Biochemist: The target is the energy transducer TonB from Mailhella, possibly just one domain of it, and the binder is a nanobody.

Target sequence: MEKAEKGRESEVLAVLLQAVEKHKRYPRQGRRSGAEGTCTLMVQVGGDGRVVSCTLAKVSGRSVLDAAAKRLGEKLVGLDVGSSGALKVLIPVHYRLTDR

Starting nanobody: QVQLVETGGGLVQPGGSLRLSCTASGFNFRSSYMRWVRQAPGKGLEWLSGIFGDGLIATYADSVKGRFTISRDNAKNTLYLQMNSLQPDDTAVYFCAAREVPRSGGIIVVSDIEYWGQGTQVTVSS

Modelled complex:
Amino acid sequence: MEKAEKGRESEVLAVLLQAVEKHKRYPRQGRRSGAEGTCTLMVQVGGDGRVVSCTLAKVSGRSVLDAAAKRLGEKLVGLDVGSSGALKVLIPVHYRLTDR
Amino acid sequence: QVQLVETGGGLVQPGGSLRLSCTASGFNFRSSYMRWVRQAPGKGLEWLSGIFGDGLIATYADSVKGRFTISRDNAKNTLYLQMNSLQPDDTAVYFCAAREVPRSGGIIVVSDIEYWGQGTQVTVSS
Repeated sequence: MEKAEKGRESEVLAVLLQAVEKHKRYPRQGRRSGAEGTCTLMVQVGGDGRVVSCTLAKVSGRSVLDAAAKRLGEKLVGLDVGSSGALKVLIPVHYRLTDR
Repeated sequence: QVQLVETGGGLVQPGGSLRLSCTASGFNFRSSYMRWVRQAPGKGLEWLSGIFGDGLIATYADSVKGRFTISRDNAKNTLYLQMNSLQPDDTAVYFCAAREVPRSGGIIVVSDIEYWGQGTQVTVSS
């Protein structure tokens, strides 16, 4: 019982974090200008286990990075993360020049 | 205090296999999202695979799905990457990385701090 419920939380987080990694793109304008920073996404999952919204809870202070994080969040809406109920997840998204 | 140490890299022929290990200490391994990332010569970091918690569910980049298997042993604080069907373009330094994900009840907060190992070299060459 306890392990099964923890495994479901692990599944939800793994699916969500993988989707963030898969869709994250360093904006070309930001790379050329040397912009680095961290945005924080607020991901809201509905009762049906799908992402219903993804907004910026914290901006980086660099508009080109903030726009990139917003576009990333838009790609998450509708994703089935397998949650058995509603939940909220705060996810930092780091933009570092060493990233691809 | 925090350490992630990758081992198991080396030279292998195309089509071969390697198993990487990452031994962790100094943080709560069991409640961490663990991942493998690689950096090929002259390129940026490429995420490969991730696994959280008790290791029931793993995720993979399309480039390695079906060839690589991530796993973890929470009792040994060790992360693994089994790599099969290796090709020359898999040549890279392979890193393990960790983010703690503490429980918070109604809101899950992924840590802003990320821990990295120093990497282990994998070279696929005939």

Where do they meet?

Structural biologist: Along a helix, a neighbouring strand and the loop beyond it. All structures and binding outcomes here are computed, not measured. Numbering is sequential along each chain, with no antibody scheme.

Biochemist: With the starting nanobody as the reference, what about leucine 56 to glutamine, arginine 103 to tyrosine and aspartate 112 to glutamine?

Structural biologist: Leu56 has no stable contact, Arg103 meets TonB's Lys6 and Glu9, and Asp112 meets its Pro92 and His94. The candidate ranks lower. Gln56 stays free and Gln112 keeps both contacts, while Tyr103 loses the Lys6 packing and Glu9 salt bridge. No single edit can be blamed.

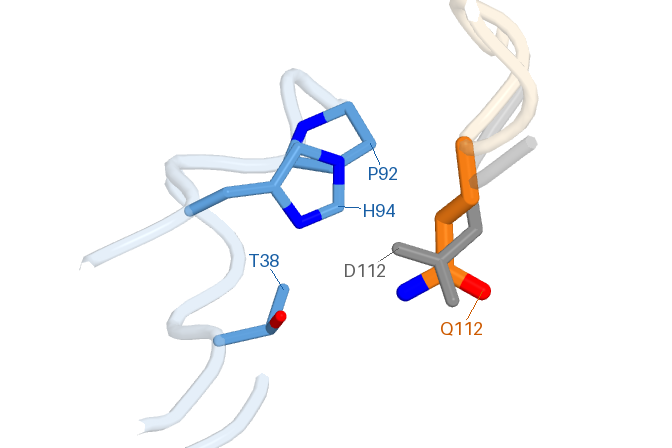
Aspartate 112 to glutamine, old side chain gray and new orange, with TonB's Thr38, Pro92 and His94 in blue. These views use one predicted model apiece and draw its polar contacts as dashes; the text counts only contacts that most of the models share.

Biochemist: And isoleucine 57 to threonine, in CDR2?

Structural biologist: Ile57 rests against Glu11 and Ala14 on TonB's helix. This candidate ranks higher and becomes the reference. The pose shifts, and nanobody Thr57 and Asp54 both hydrogen-bond to TonB's Ser10, perhaps outweighing a lost salt bridge to its Glu21.

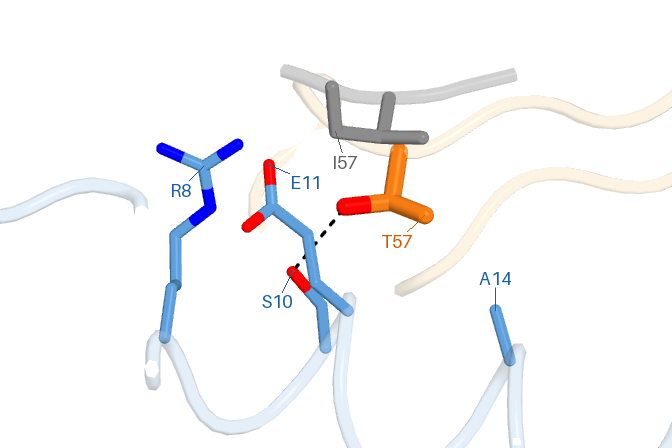
Isoleucine 57 to threonine near TonB's Ser10, Glu11 and Ala14, with the old binder laid onto the new pose.

Biochemist: Arginine 103 to leucine, valine 110 to leucine and serine 111 to glycine, all in CDR3?

Structural biologist: Arg103 pairs with TonB's Glu9, Val110 meets its Leu90 and Pro92, and Ser111 grazes that proline. The candidate is expected to be a far weaker binder. It cannot be placed reliably, so contacts offer no explanation, though glycine might loosen the loop.

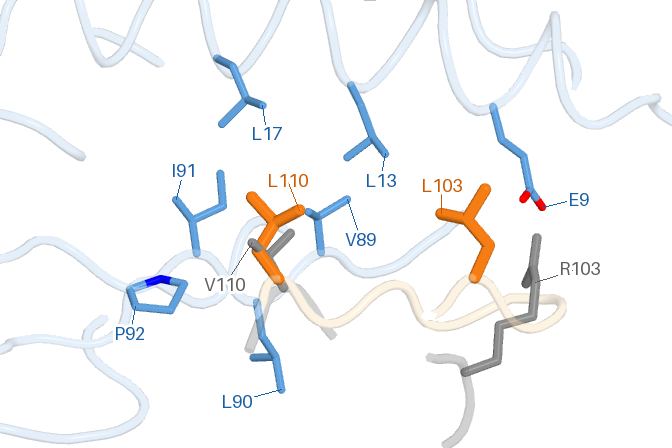
Valine 110 to leucine and arginine 103 to leucine, with TonB's Glu9, Leu90 and Pro92.

Biochemist: Leucine 56 to asparagine?

Structural biologist: In this reference, Leu56 lies against TonB's Arg8. The candidate ranks lower. Asn56 finds no lasting partner, and the pose moves, breaking nanobody Asp54's bond to TonB's Ser10. That rearrangement may be the cost.

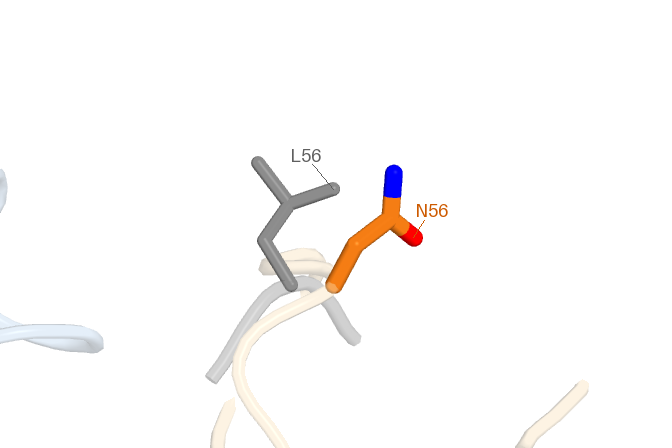
Leucine 56 to asparagine, with the old binder laid onto the new pose.

Biochemist: What about phenylalanine 52 to valine, arginine 99 to threonine and valine 110 to leucine?

Structural biologist: Phe52 covers TonB's Ser10, Leu13, Ala14 and Leu17, Arg99 hydrogen-bonds to its His94, and Val110 holds its strand. The candidate is expected to be a stronger binder and becomes the reference. Val52 gives up Leu17, and Thr99 has no regular partner. Leu110 keeps its strand contacts while reaching TonB's Leu13 and Leu17, and nanobody Tyr33 also meets Leu17. Hydrophobic repacking may help, but the credit belongs to the set.

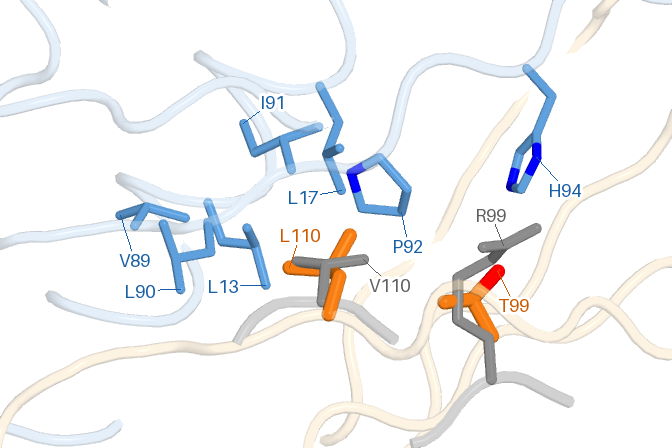
Valine 110 to leucine and arginine 99 to threonine, with TonB's Leu13, Leu17, Pro92 and His94.

Biochemist: Valine 52 to isoleucine, leucine 56 to asparagine and leucine 110 to valine?

Structural biologist: Val52 sits on TonB's helix, Leu56 is now free, and Leu110 spans helix and strand. The ranking is about the same. Ile52 keeps the same partners, Asn56 has none, and Val110 touches only the strand. Asparagine may be tolerated here because Leu56 has no contact to lose.

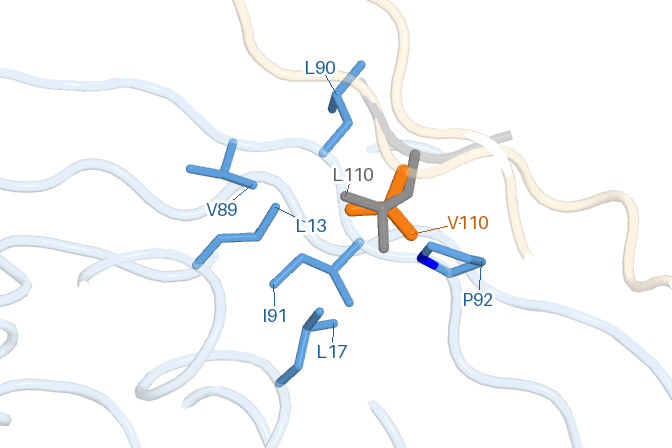
Leucine 110 to valine, with TonB's Leu13, Leu17 and Pro92.

Biochemist: And valine 52 to isoleucine alone?

Structural biologist: Val52 touches TonB's Ser10, Leu13 and Ala14. The candidate ranks about level with the reference. Isoleucine meets the same residues, so its extra carbon apparently adds little.

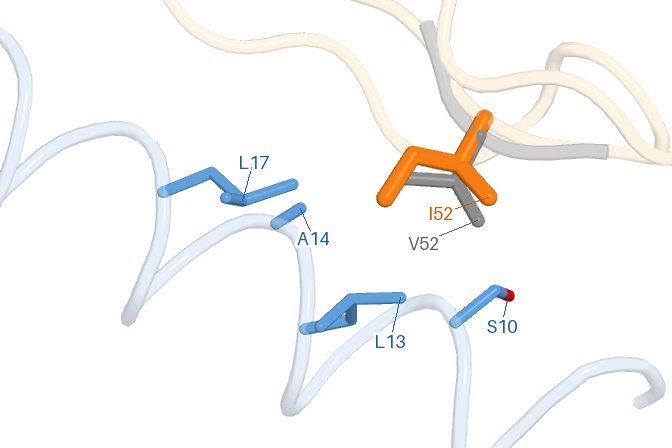
Valine 52 to isoleucine, with TonB's Ser10, Leu13 and Ala14.

Biochemist: Leucine 110 to valine alone?

Structural biologist: Leu110 contacts TonB's Leu13, Leu17 and Pro92, and bonds to its Leu90 backbone. Again the rank hardly moves. Valine trades the helix for TonB's Ile91 but keeps Pro92 and the backbone bond. Leucine's reach alone therefore probably doesn't explain the earlier gain.

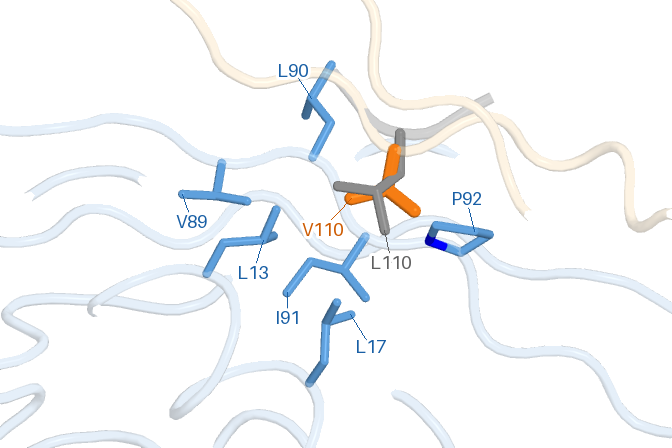
Leucine 110 to valine, with TonB's Leu90, Ile91 and Pro92.

Biochemist: How does glutamate 114 to glutamine fare?

Structural biologist: Glu114, in CDR3, leans on TonB's His94 and forms a salt bridge with its Arg96. This candidate ranks far lower, and its placement is uncertain. Glutamine is similar in size but neutral, which suggests that the charge matters.

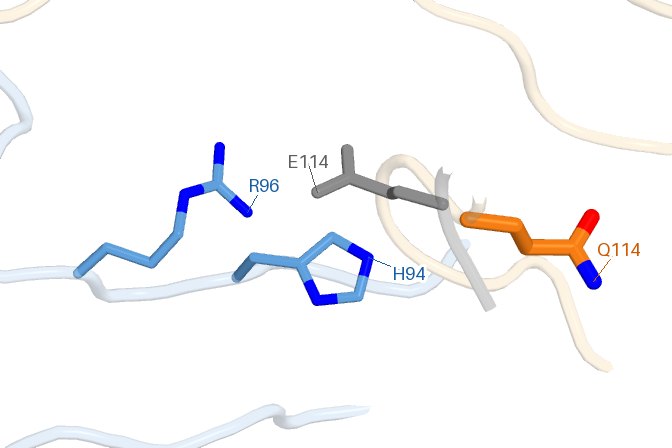
Glutamate 114 to glutamine near TonB's His94 and Arg96, with the variant laid onto the earlier pose.

Biochemist: Tyrosine 33 to tryptophan, in CDR1?

Structural biologist: Tyr33 rests on TonB's Leu17. Predicted binding is about unchanged. The larger ring keeps that contact and reaches TonB's Glu21, so either aromatic seems to serve.

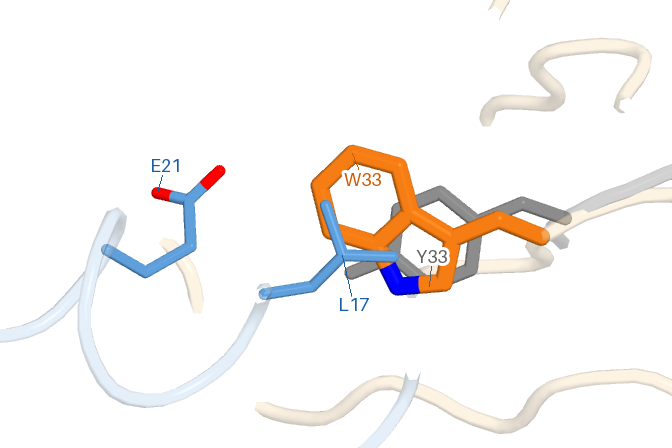
Tyrosine 33 to tryptophan, with TonB's Leu17 and Glu21.

Biochemist: Threonine 99 to asparagine?

Structural biologist: Thr99, in CDR3, has no persistent contact. The candidate ranks about the same. Asn99 has none either, which probably explains the indifference.

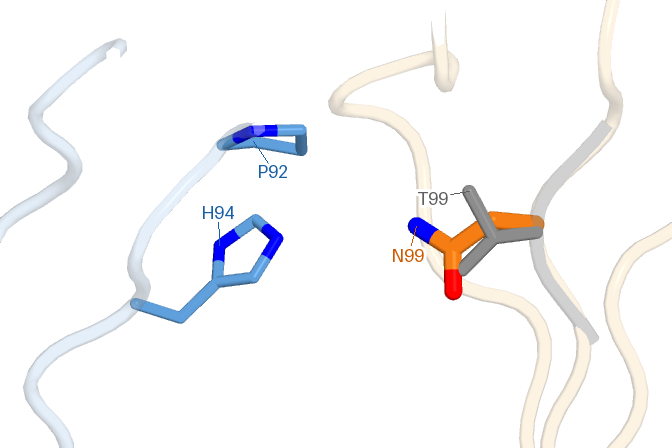
Threonine 99 to asparagine, with TonB's Pro92 and His94.

Biochemist: Threonine 59 to tyrosine, valine 109 to threonine and serine 111 to valine?

Structural biologist: Thr59, in CDR2, touches TonB's Ala14 and Gln18, Val109 lies on its Leu90, and Ser111 brushes its Pro92. A much weaker binder is expected. Tyr59 meets TonB's Leu17 and Gln18, and nanobody Tyr60 loses its backbone hydrogen bond to Gln18. The other edited positions keep their contacts. Bulk at 59, polarity at 109 or branching at 111 could each contribute.

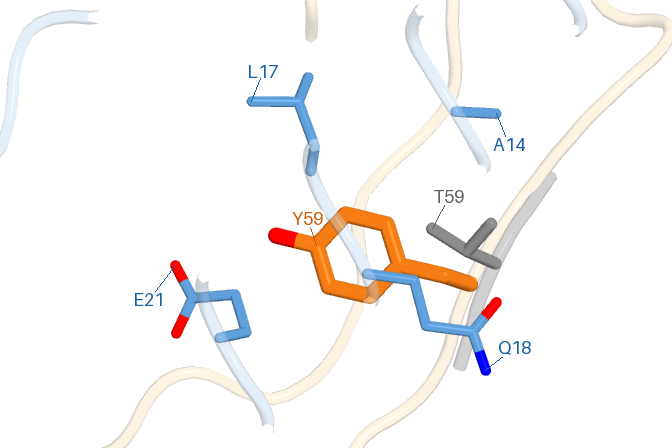
Threonine 59 to tyrosine, with TonB's Ala14, Leu17 and Gln18.

Biochemist: Arginine 103 to lysine?

Structural biologist: Arg103 makes the salt bridge to TonB's Glu9. This candidate ranks roughly level. Lysine loses the bridge and only grazes TonB's Lys6, so that pairing looks dispensable.

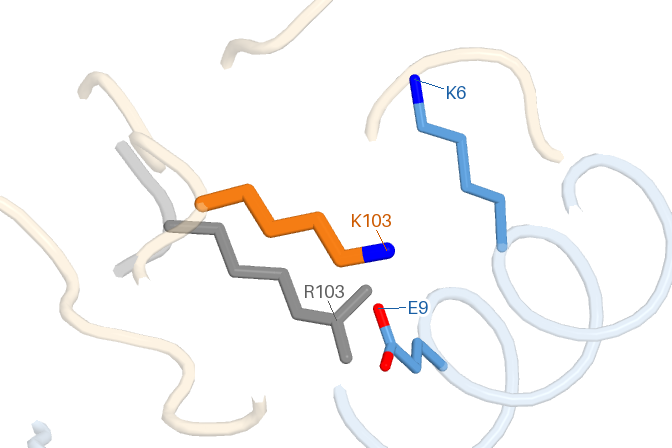
Arginine 103 to lysine, with TonB's Lys6 and Glu9.

Biochemist: Proline 102 to tyrosine?

Structural biologist: Pro102, in CDR3, has no stable contact with TonB. The candidate ranks higher and becomes the reference. Tyr102 has none either, so contacts don't explain the gain. Removing proline may let the loop settle differently.

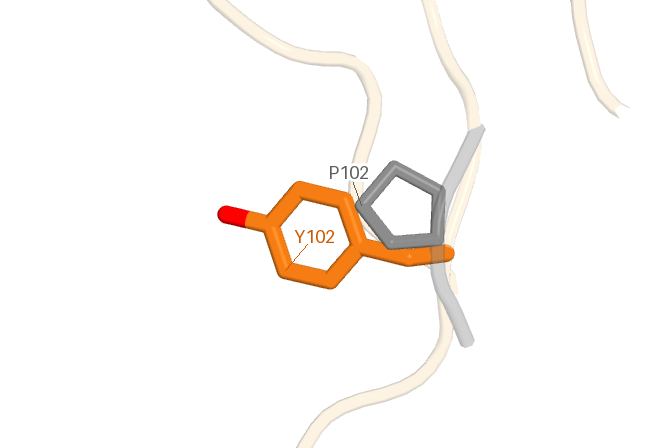
Proline 102 to tyrosine, with no TonB residue close enough to draw.

Biochemist: Leucine 110 to isoleucine?

Structural biologist: Leu110 still touches TonB's Leu13, Leu17 and Pro92. Expected binding is similar. Isoleucine lies along TonB's Val89, Ile91 and Pro92 and keeps the Leu90 backbone bond, which may matter more than reaching the helix.

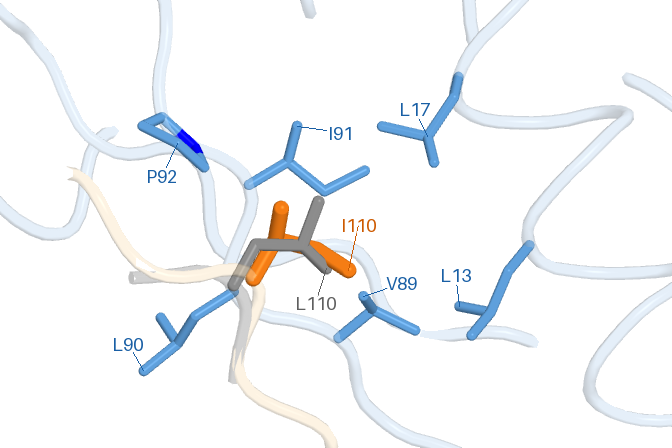
Leucine 110 to isoleucine, with TonB's Leu13, Leu17 and Val89 through Pro92.

Biochemist: Aspartate 112 to glutamate?

Structural biologist: Asp112 now forms a salt bridge with TonB's Lys58. The rank stays about the same. Glutamate keeps the bridge and hydrogen-bonds to TonB's Thr40, perhaps offset by contacts lost elsewhere with its Ser10 and Gln18.

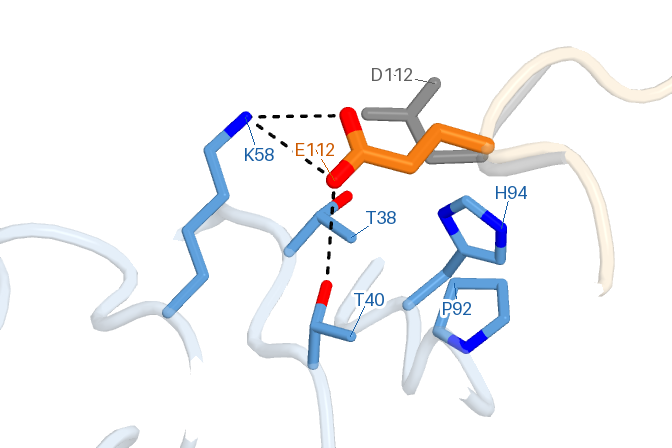
Aspartate 112 to glutamate, with TonB's Thr40 and Lys58.

Biochemist: Which design is best overall?

Structural biologist: The current reference, which carries Val52, Thr57, Thr99, Tyr102 and Leu110. It ranks far higher than the start, and its interface is confidently predicted.

Its sequence: QVQLVETGGGLVQPGGSLRLSCTASGFNFRSSYMRWVRQAPGKGLEWLSGIVGDGLTATYADSVKGRFTISRDNAKNTLYLQMNSLQPDDTAVYFCAATEVYRSGGIIVLSDIEYWGQGTQVTVSS

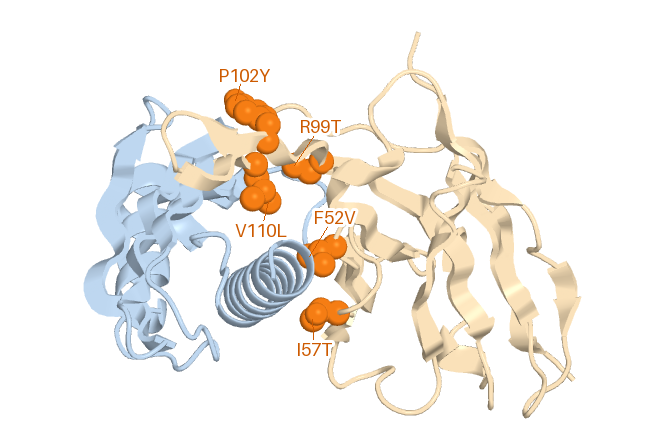
The whole complex, TonB pale blue and nanobody pale orange, with side chains that differ from the start as orange spheres.

Biochemist: So what does this target want from a binder?

Structural biologist: The predictions favor a hydrophobic CDR3 stretch from 107 to 110, pairing backbone to backbone with TonB's Lys88 and Leu90. Leucine, valine or isoleucine all serve at 110. They also favor a negative charge at 114, facing TonB's Arg96, and tyrosine over proline at 102, while either acid suits 112.

Against the helix, they favor threonine at 57, and accept valine or isoleucine at 52 and tyrosine or tryptophan at 33. Avoid neutralizing 114, and be wary of asparagine at 56 where leucine makes contact. The combinations that altered 59, 109 or 111 also fare badly, though none of those edits is judged alone.